# Mutating a minibinder against a BadM/Rrf2 family regulator

The starting design was a 94-residue minibinder that rested its second and third helices against a BadM/Rrf2 family transcriptional regulator from Actinomycetota.

Target sequence, possibly a single domain of the protein: MRLSARVDYALRAAVELTSVGEEWLSAEKVAGAQKIPGKFCESILLQLRRGGLIESRRGPDGGHRLARPAKEISLADVIRVVDGPLVGVRGQRPEHVDYDGTAAALRDVWIALRASERKILESVTLADVAGGKLPAAVRKLAADPAAWR

Starting binder sequence: SRNLTPREFERLMRRLMRRYRRLLREYAASGYRSRRVERQIYETAEEIKDVPDRFFFQFPDATNYSPEQNRVLMLFIEFLQLWWDFRQAAAANQ

The predicted pose of the binder on its target:
């Protein structure tokens, strides 16, 4: 899976909001902490709010914070809000590629790969990332020397 | 591919956004029903999504962006809003 800058920044912003618990953080503080361009960070936070993942409050004591417990928000939830479904509903998906003859099975390979990526992204929460305690299955995959070749 | 100037990024984004806006109008005119136009919208959105990646890689320090760089950022922001609106409209017509 290729991670766009938009998705990367959205995940960074969400994790930053997680790391401060119940505090309200300004867009400026989030952007500064995660090195996100300021106006772009504001746009990302708006998307997260419209998607129901954060709440926002105006005024000098306001800012942004998670709308739900971090342990209930997966990385996949953040990606879907900012970029759309992990498996495109009407986009270019591997299952729409015509493979004929001896290559026909390749479509299923790509579908299985996408399903595996989704399974990982659904299993990891914002709380896991901020706490540095990933699910055991994810930690095992990341620790496998084969993943680093 | 090679590095682009901020002006070249602006031209690229404006060209892609013109196509994207046209396709959105065509989709709306079809009553949000044309599968062909919808597919072209997704394809164009994928092209547009690559531009911020290239831009931020080439210009990683946002503290002193030029007016030209800021205009490019504003086009990225417009895309995010139009992309959100499109996804809501597409979901409502499913």

All structures and binding effects described here were predicted by computer, not measured at the bench.

On binder helix 2, Lys49 formed a salt bridge with target Asp83 but lay near the like charge of target Arg6. Binder Asp50 and Asp53 paired with target Arg2, and Phe56 lay against a largely nonpolar patch. From helix 3, Phe76, Ile77 and Leu80 gathered around target Phe40. Farther along, binder Trp83, Trp84 and Arg87 met the target around its Arg50 and its Arg80 to Gly84 segment. Each new design was made from, and compared with, the best so far, called the parent.

1. Mutating Arg39 to Asn and Tyr42 to Ser left predicted binding about the same. Both original side chains, on helix 2, only grazed target Arg90. Ser42 still did, while Asn39 had no lasting contact. Some helix 3 contacts dropped away at no evident cost, and the parent was kept.

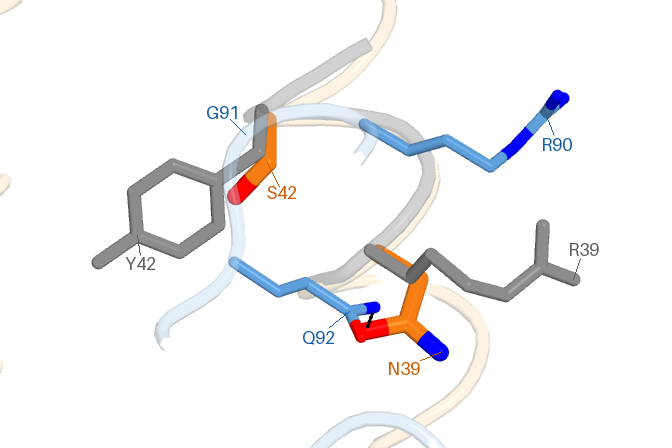
Arg39 to Asn and Tyr42 to Ser near target Arg90, Gly91 and Gln92, with old side chains gray, new ones orange and target residues blue. Dashes in these pictures mark polar contacts in a single prediction; the description keeps to bonds found in a majority of the models.

2. Phe56 to Val was predicted to be severely damaging. The ring had reached from helix 2 to target Ala5, Tyr9, Pro37 and Phe40, and without it the binder could not be placed reliably. Valine is also hydrophobic, but was probably too short to span this patch. Phe56 was retained.

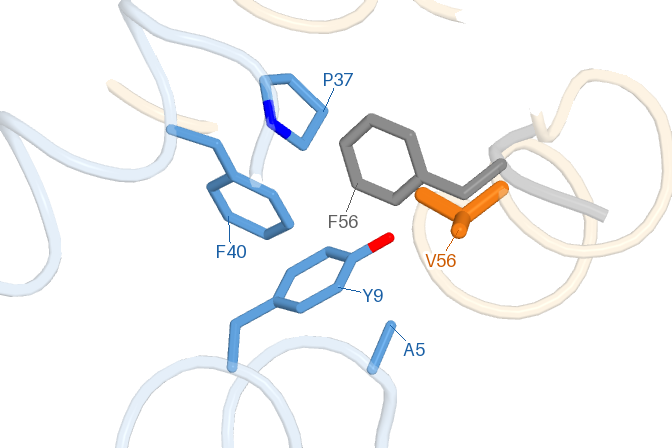
Phe56 to Val, with target Ala5, Tyr9, Pro37 and Phe40.

3. Tyr42 to Arg was predicted to be tolerated, without benefit. The tyrosine had brushed target Arg90, and the arginine found no stable partner, which suggested a position on the fringe of the interface. The parent stood.

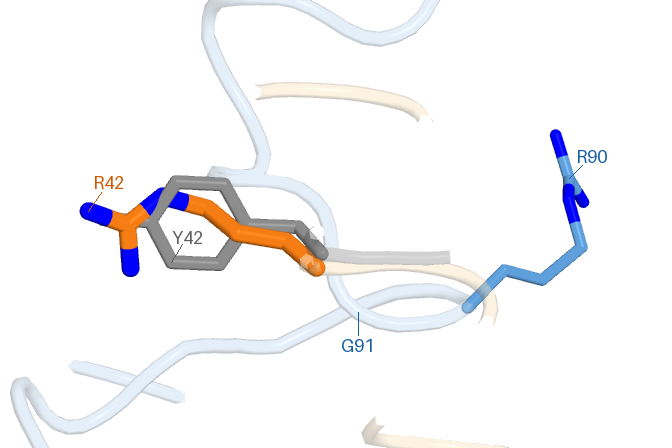
Tyr42 to Arg near target Arg90 and Gly91.

4. A design combining Glu43 to Leu with Gln81 to Glu was predicted to bind more tightly and became the parent. Binder position 43, on helix 2, scarcely met target Gln92 with either side chain. On helix 3, Gln81 had only skirted target Gln47 and Arg50, whereas Glu81 formed a salt bridge with that arginine. Binder Trp84 lost contact with target Gly51. The new charge pair may have helped, but neither mutation was tested alone.

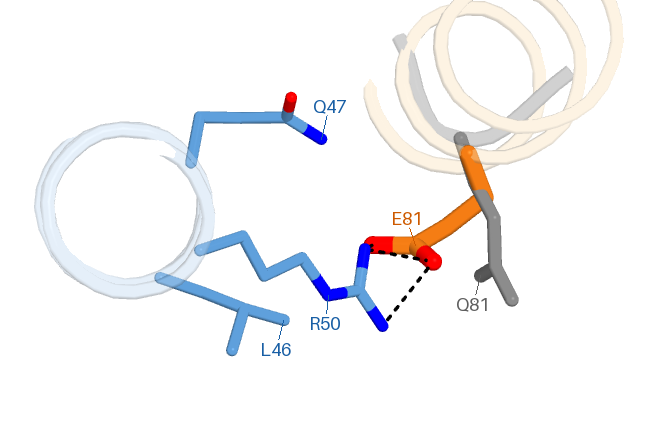
Gln81 to Glu, with target Leu46, Gln47 and Arg50.

5. On the new parent, Tyr42 to Arg made no appreciable difference to predicted binding. A glancing contact with target Gln92 gave way to no steady contact, and the mutation was not adopted.

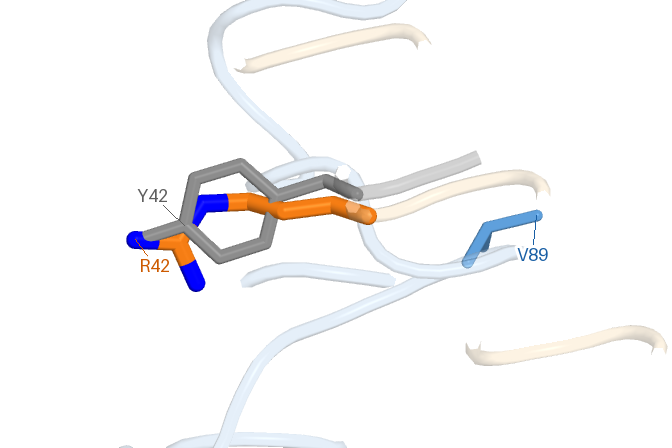
Tyr42 to Arg near target Val89.

6. Tyr42 to Arg together with Asp53 to Ser was predicted to weaken binding greatly, and the pair was discarded. Asp53, on helix 2, had nestled against target Ser4 and hydrogen-bonded to the backbone of target Ala5. The mutant had no dependable bound arrangement. Because Arg42 alone had been neutral in this parent, the serine was the likely cause, perhaps lacking the reach and charge to hold that backbone.

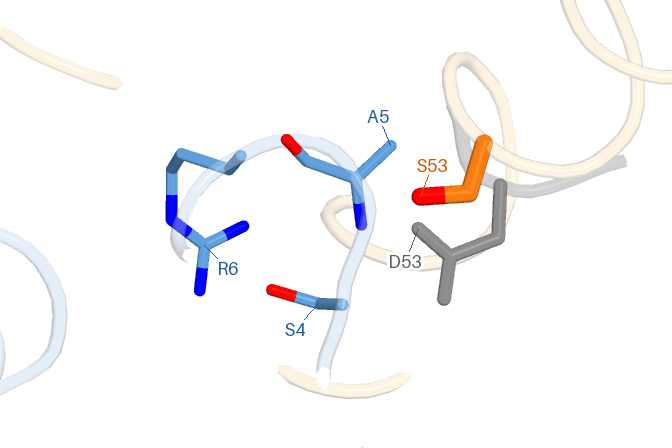
Asp53 to Ser, superimposed on the parent's pose, with target Ser4, Ala5 and Arg6.

7. With Glu38 to Tyr and Asp53 to Glu, the design was predicted to bind more weakly and was set aside. Tyr38, on helix 2, gave up a faint contact with target Arg90. Glu53 preserved the backbone hydrogen bond and touched target Ser4 and Ala5. However, binder Lys49 lost its salt bridge to target Asp83 and its packing against target Arg6, and binder Phe76 no longer pressed on target Phe40. The longer acid may have nudged the binder out of place, although a contribution from Tyr38 could not be excluded.

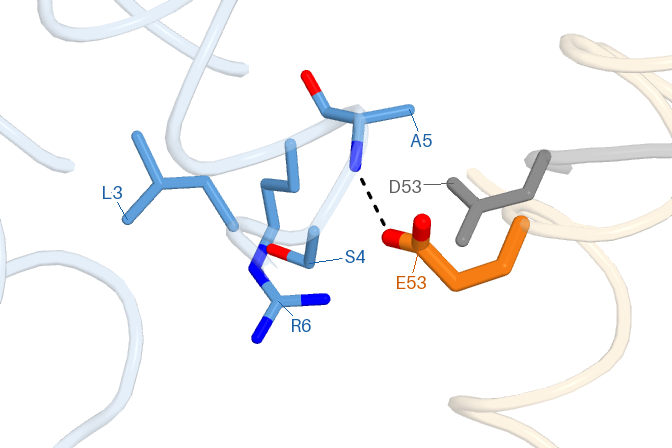
Asp53 to Glu, with target Leu3, Ser4, Ala5 and Arg6.

8. Leu73 to Lys caused a large loss of predicted binding. This helix 3 leucine had leaned on target Phe40, and no trustworthy complex emerged with lysine. A charged group was presumably costly to shield from water beside that nonpolar ring. The leucine stayed.

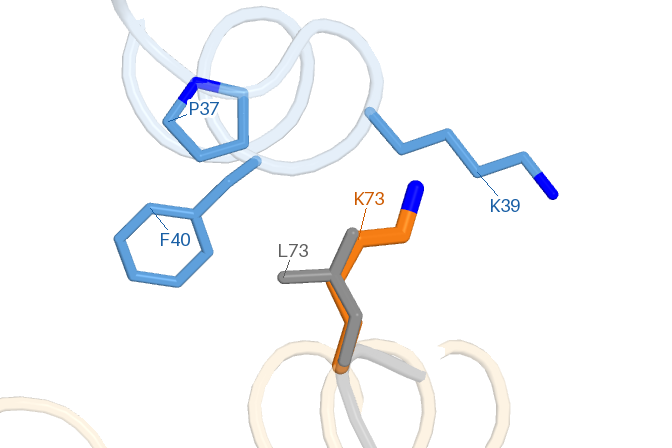
Leu73 to Lys, overlaid on the parent's pose, with target Pro37, Lys39 and Phe40.

9. The pairing of Ala62 to Tyr and Trp84 to His was predicted to be damaging. In the binder's loop, Ala62 had touched target Pro37, and Tyr62 also reached target Lys35 and Ile36. On helix 3, His84 kept the tryptophan's contacts with target Gln47 and Arg50 and added a hydrogen bond to the glutamine. Binder Arg87 lost its bond to the backbone of target Val82. These contacts did not readily explain the decline, and neither mutation was kept.

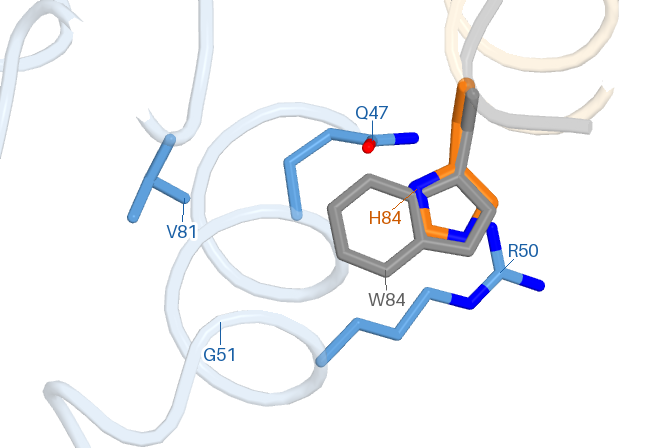
Trp84 to His, with target Gln47, Arg50, Gly51 and Val81.

10. Asp53 to Met gave a design predicted to bind far more weakly, with no credible position on the target. Methionine has no carboxylate, so it probably could not replace the aspartate's hydrogen bond to the backbone of target Ala5. The parent was unchanged.

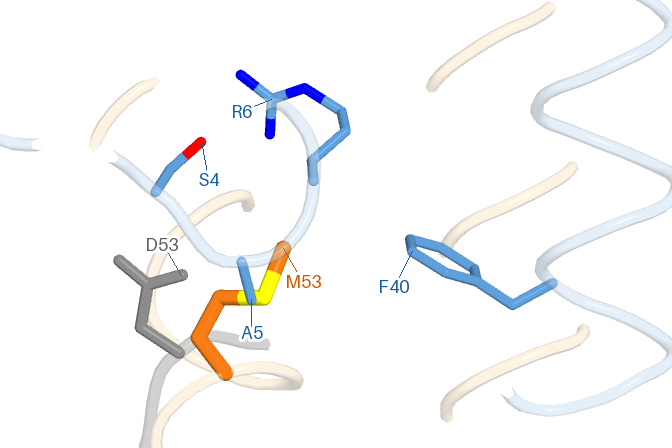
Asp53 to Met, placed on the parent's pose, with target Ser4, Ala5, Arg6 and Phe40.

11. Asp53 to Tyr with Trp84 to Ala was predicted to be highly damaging and was rejected. The binding mode became uncertain. A bulky ring plausibly fitted poorly where the aspartate had met target Ser4 and Ala5, while alanine offered little of the tryptophan's surface to target Gln47 and Arg50. The two effects could not be separated.

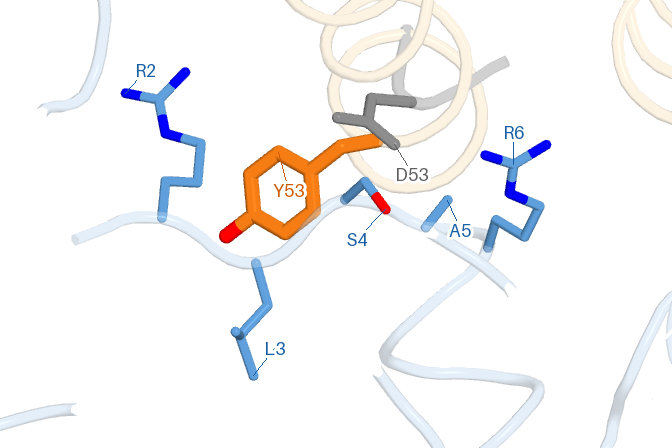
Asp53 to Tyr, with target residues Arg2 through Arg6.

12. Leu80 to Phe and Glu81 to Asn, both on helix 3, were jointly predicted to be advantageous and were carried forward. Phe80 lay against target Arg6 and Phe40, as the leucine had. Asn81 surrendered the salt bridge and only skimmed target Ser43 and Arg50, so that charge pair appeared dispensable. Binder Trp84 gained contact with target Val81, binder Phe76 loosened from target Phe40, and binder Lys49 no longer crowded target Arg6. Less repulsion between those positive charges may have helped, but neither mutation could be credited individually.

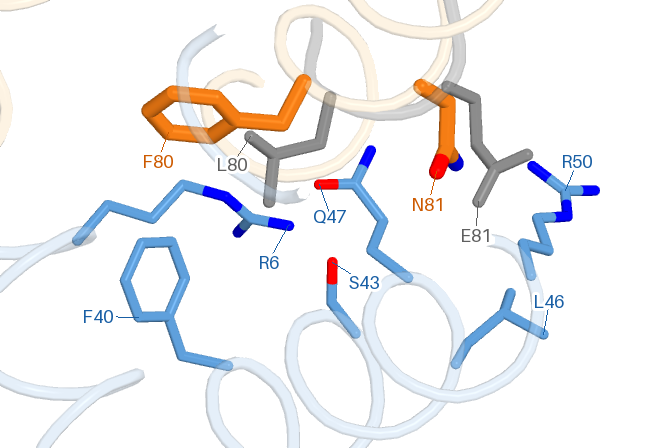
Leu80 to Phe and Glu81 to Asn, with target Arg6, Phe40, Ser43 and Arg50.

13. With Pro52 to Glu, the design was predicted to bind more tightly, and it replaced the parent. The helix 2 proline had made no persistent contact, whereas glutamate formed a salt bridge with target Arg6. Binder Phe79 also settled against that arginine, binder Tyr65 reached target Pro37, and binder Phe80 shifted from target Phe40 to target Ser43. Charge pairing was the likeliest explanation, though removing a proline may also have steadied the helix.

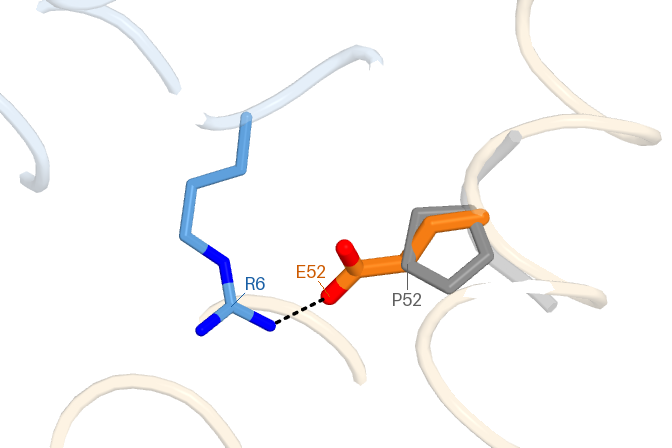
Pro52 to Glu beside target Arg6.

14. Phe76 to Leu combined with Phe80 to Ser was predicted to be advantageous, and both entered the parent. Phe76 had lightly touched target Phe40, and Leu76 was similarly marginal near target Arg6 and Phe40. Phe80 had covered target Arg6, Ser43, Ile44, Gln47 and Val82, while Ser80 instead hydrogen-bonded to that arginine. Binder Glu52 now packed against it too, although binder Tyr65 and Trp84 lost contact with target Pro37 and Gln47, respectively. A more polar setting for the arginine may have outweighed the lost packing, but the mutations were only tested together.

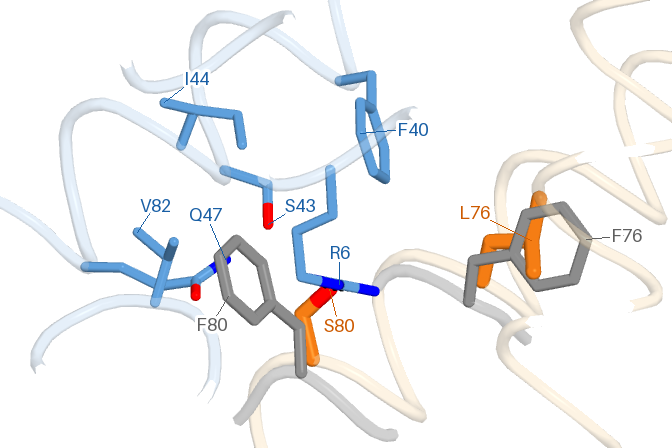
Phe76 to Leu and Phe80 to Ser, with target Arg6, Phe40, Ser43, Ile44, Gln47 and Val82.

15. Tyr42 to Arg was predicted to be neutral in this background and was not adopted. Neither side chain engaged the target steadily. Binder Arg87 stopped packing against target Asp83, with little apparent consequence.

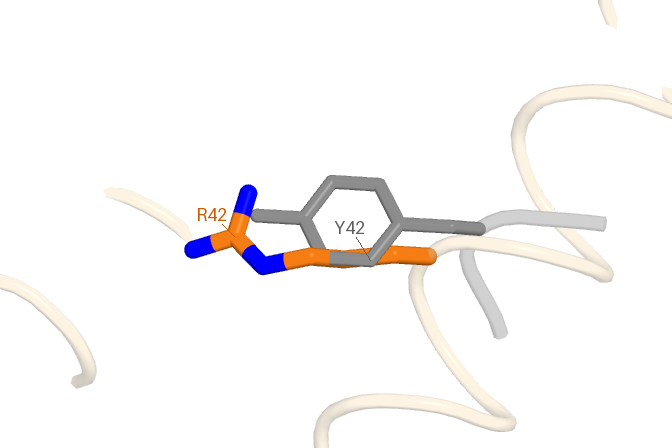
Tyr42 to Arg, with no target residue near enough to show.

Design 14 was the best overall, predicted to bind far more tightly than the starting design and with a confidently modelled interface. Relative to the start, it carried Glu43 to Leu, Pro52 to Glu, Phe76 to Leu, Leu80 to Ser and Gln81 to Asn.

Final binder sequence: SRNLTPREFERLMRRLMRRYRRLLREYAASGYRSRRVERQIYLTAEEIKDVEDRFFFQFPDATNYSPEQNRVLMLLIEFSNLWWDFRQAAAANQ

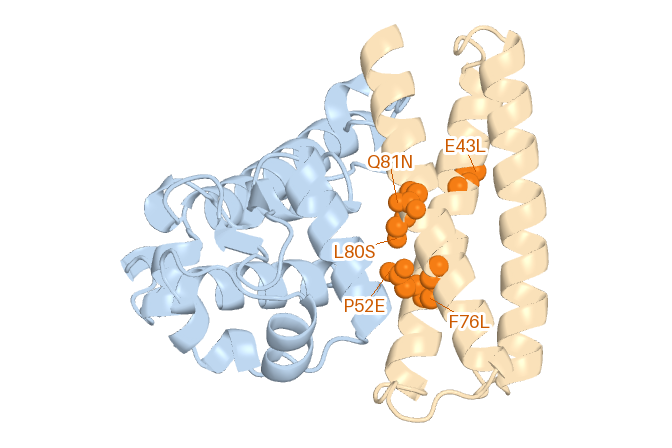
The final complex, with the target pale blue, the binder pale orange and side chains that differ from the start as orange spheres.

For this target, the predictions favored a short acid at binder position 53, bonded to the backbone of target Ala5, and an aromatic ring at position 56. Nonpolar Leu73 and Ile77 joined that ring around target Phe40. Target Arg6 was best served by an acid at binder position 52, accompanied in the best design by Phe79 and a small, polar Ser80.

Binder Asn81 hydrogen-bonded to target Arg50, with the broad ring of binder Trp84 alongside. Binder Lys49 and Asp50 supplied salt bridges, Trp83 added packing and Arg87 held the target backbone, though none of these was mutated.

The predictions argued against replacing binder Asp53, shrinking Phe56 or putting a positive charge at position 73. Replacements of Trp84 also fared poorly, but were tried only alongside other mutations, and changes at peripheral positions 39 and 42 offered no predicted gain.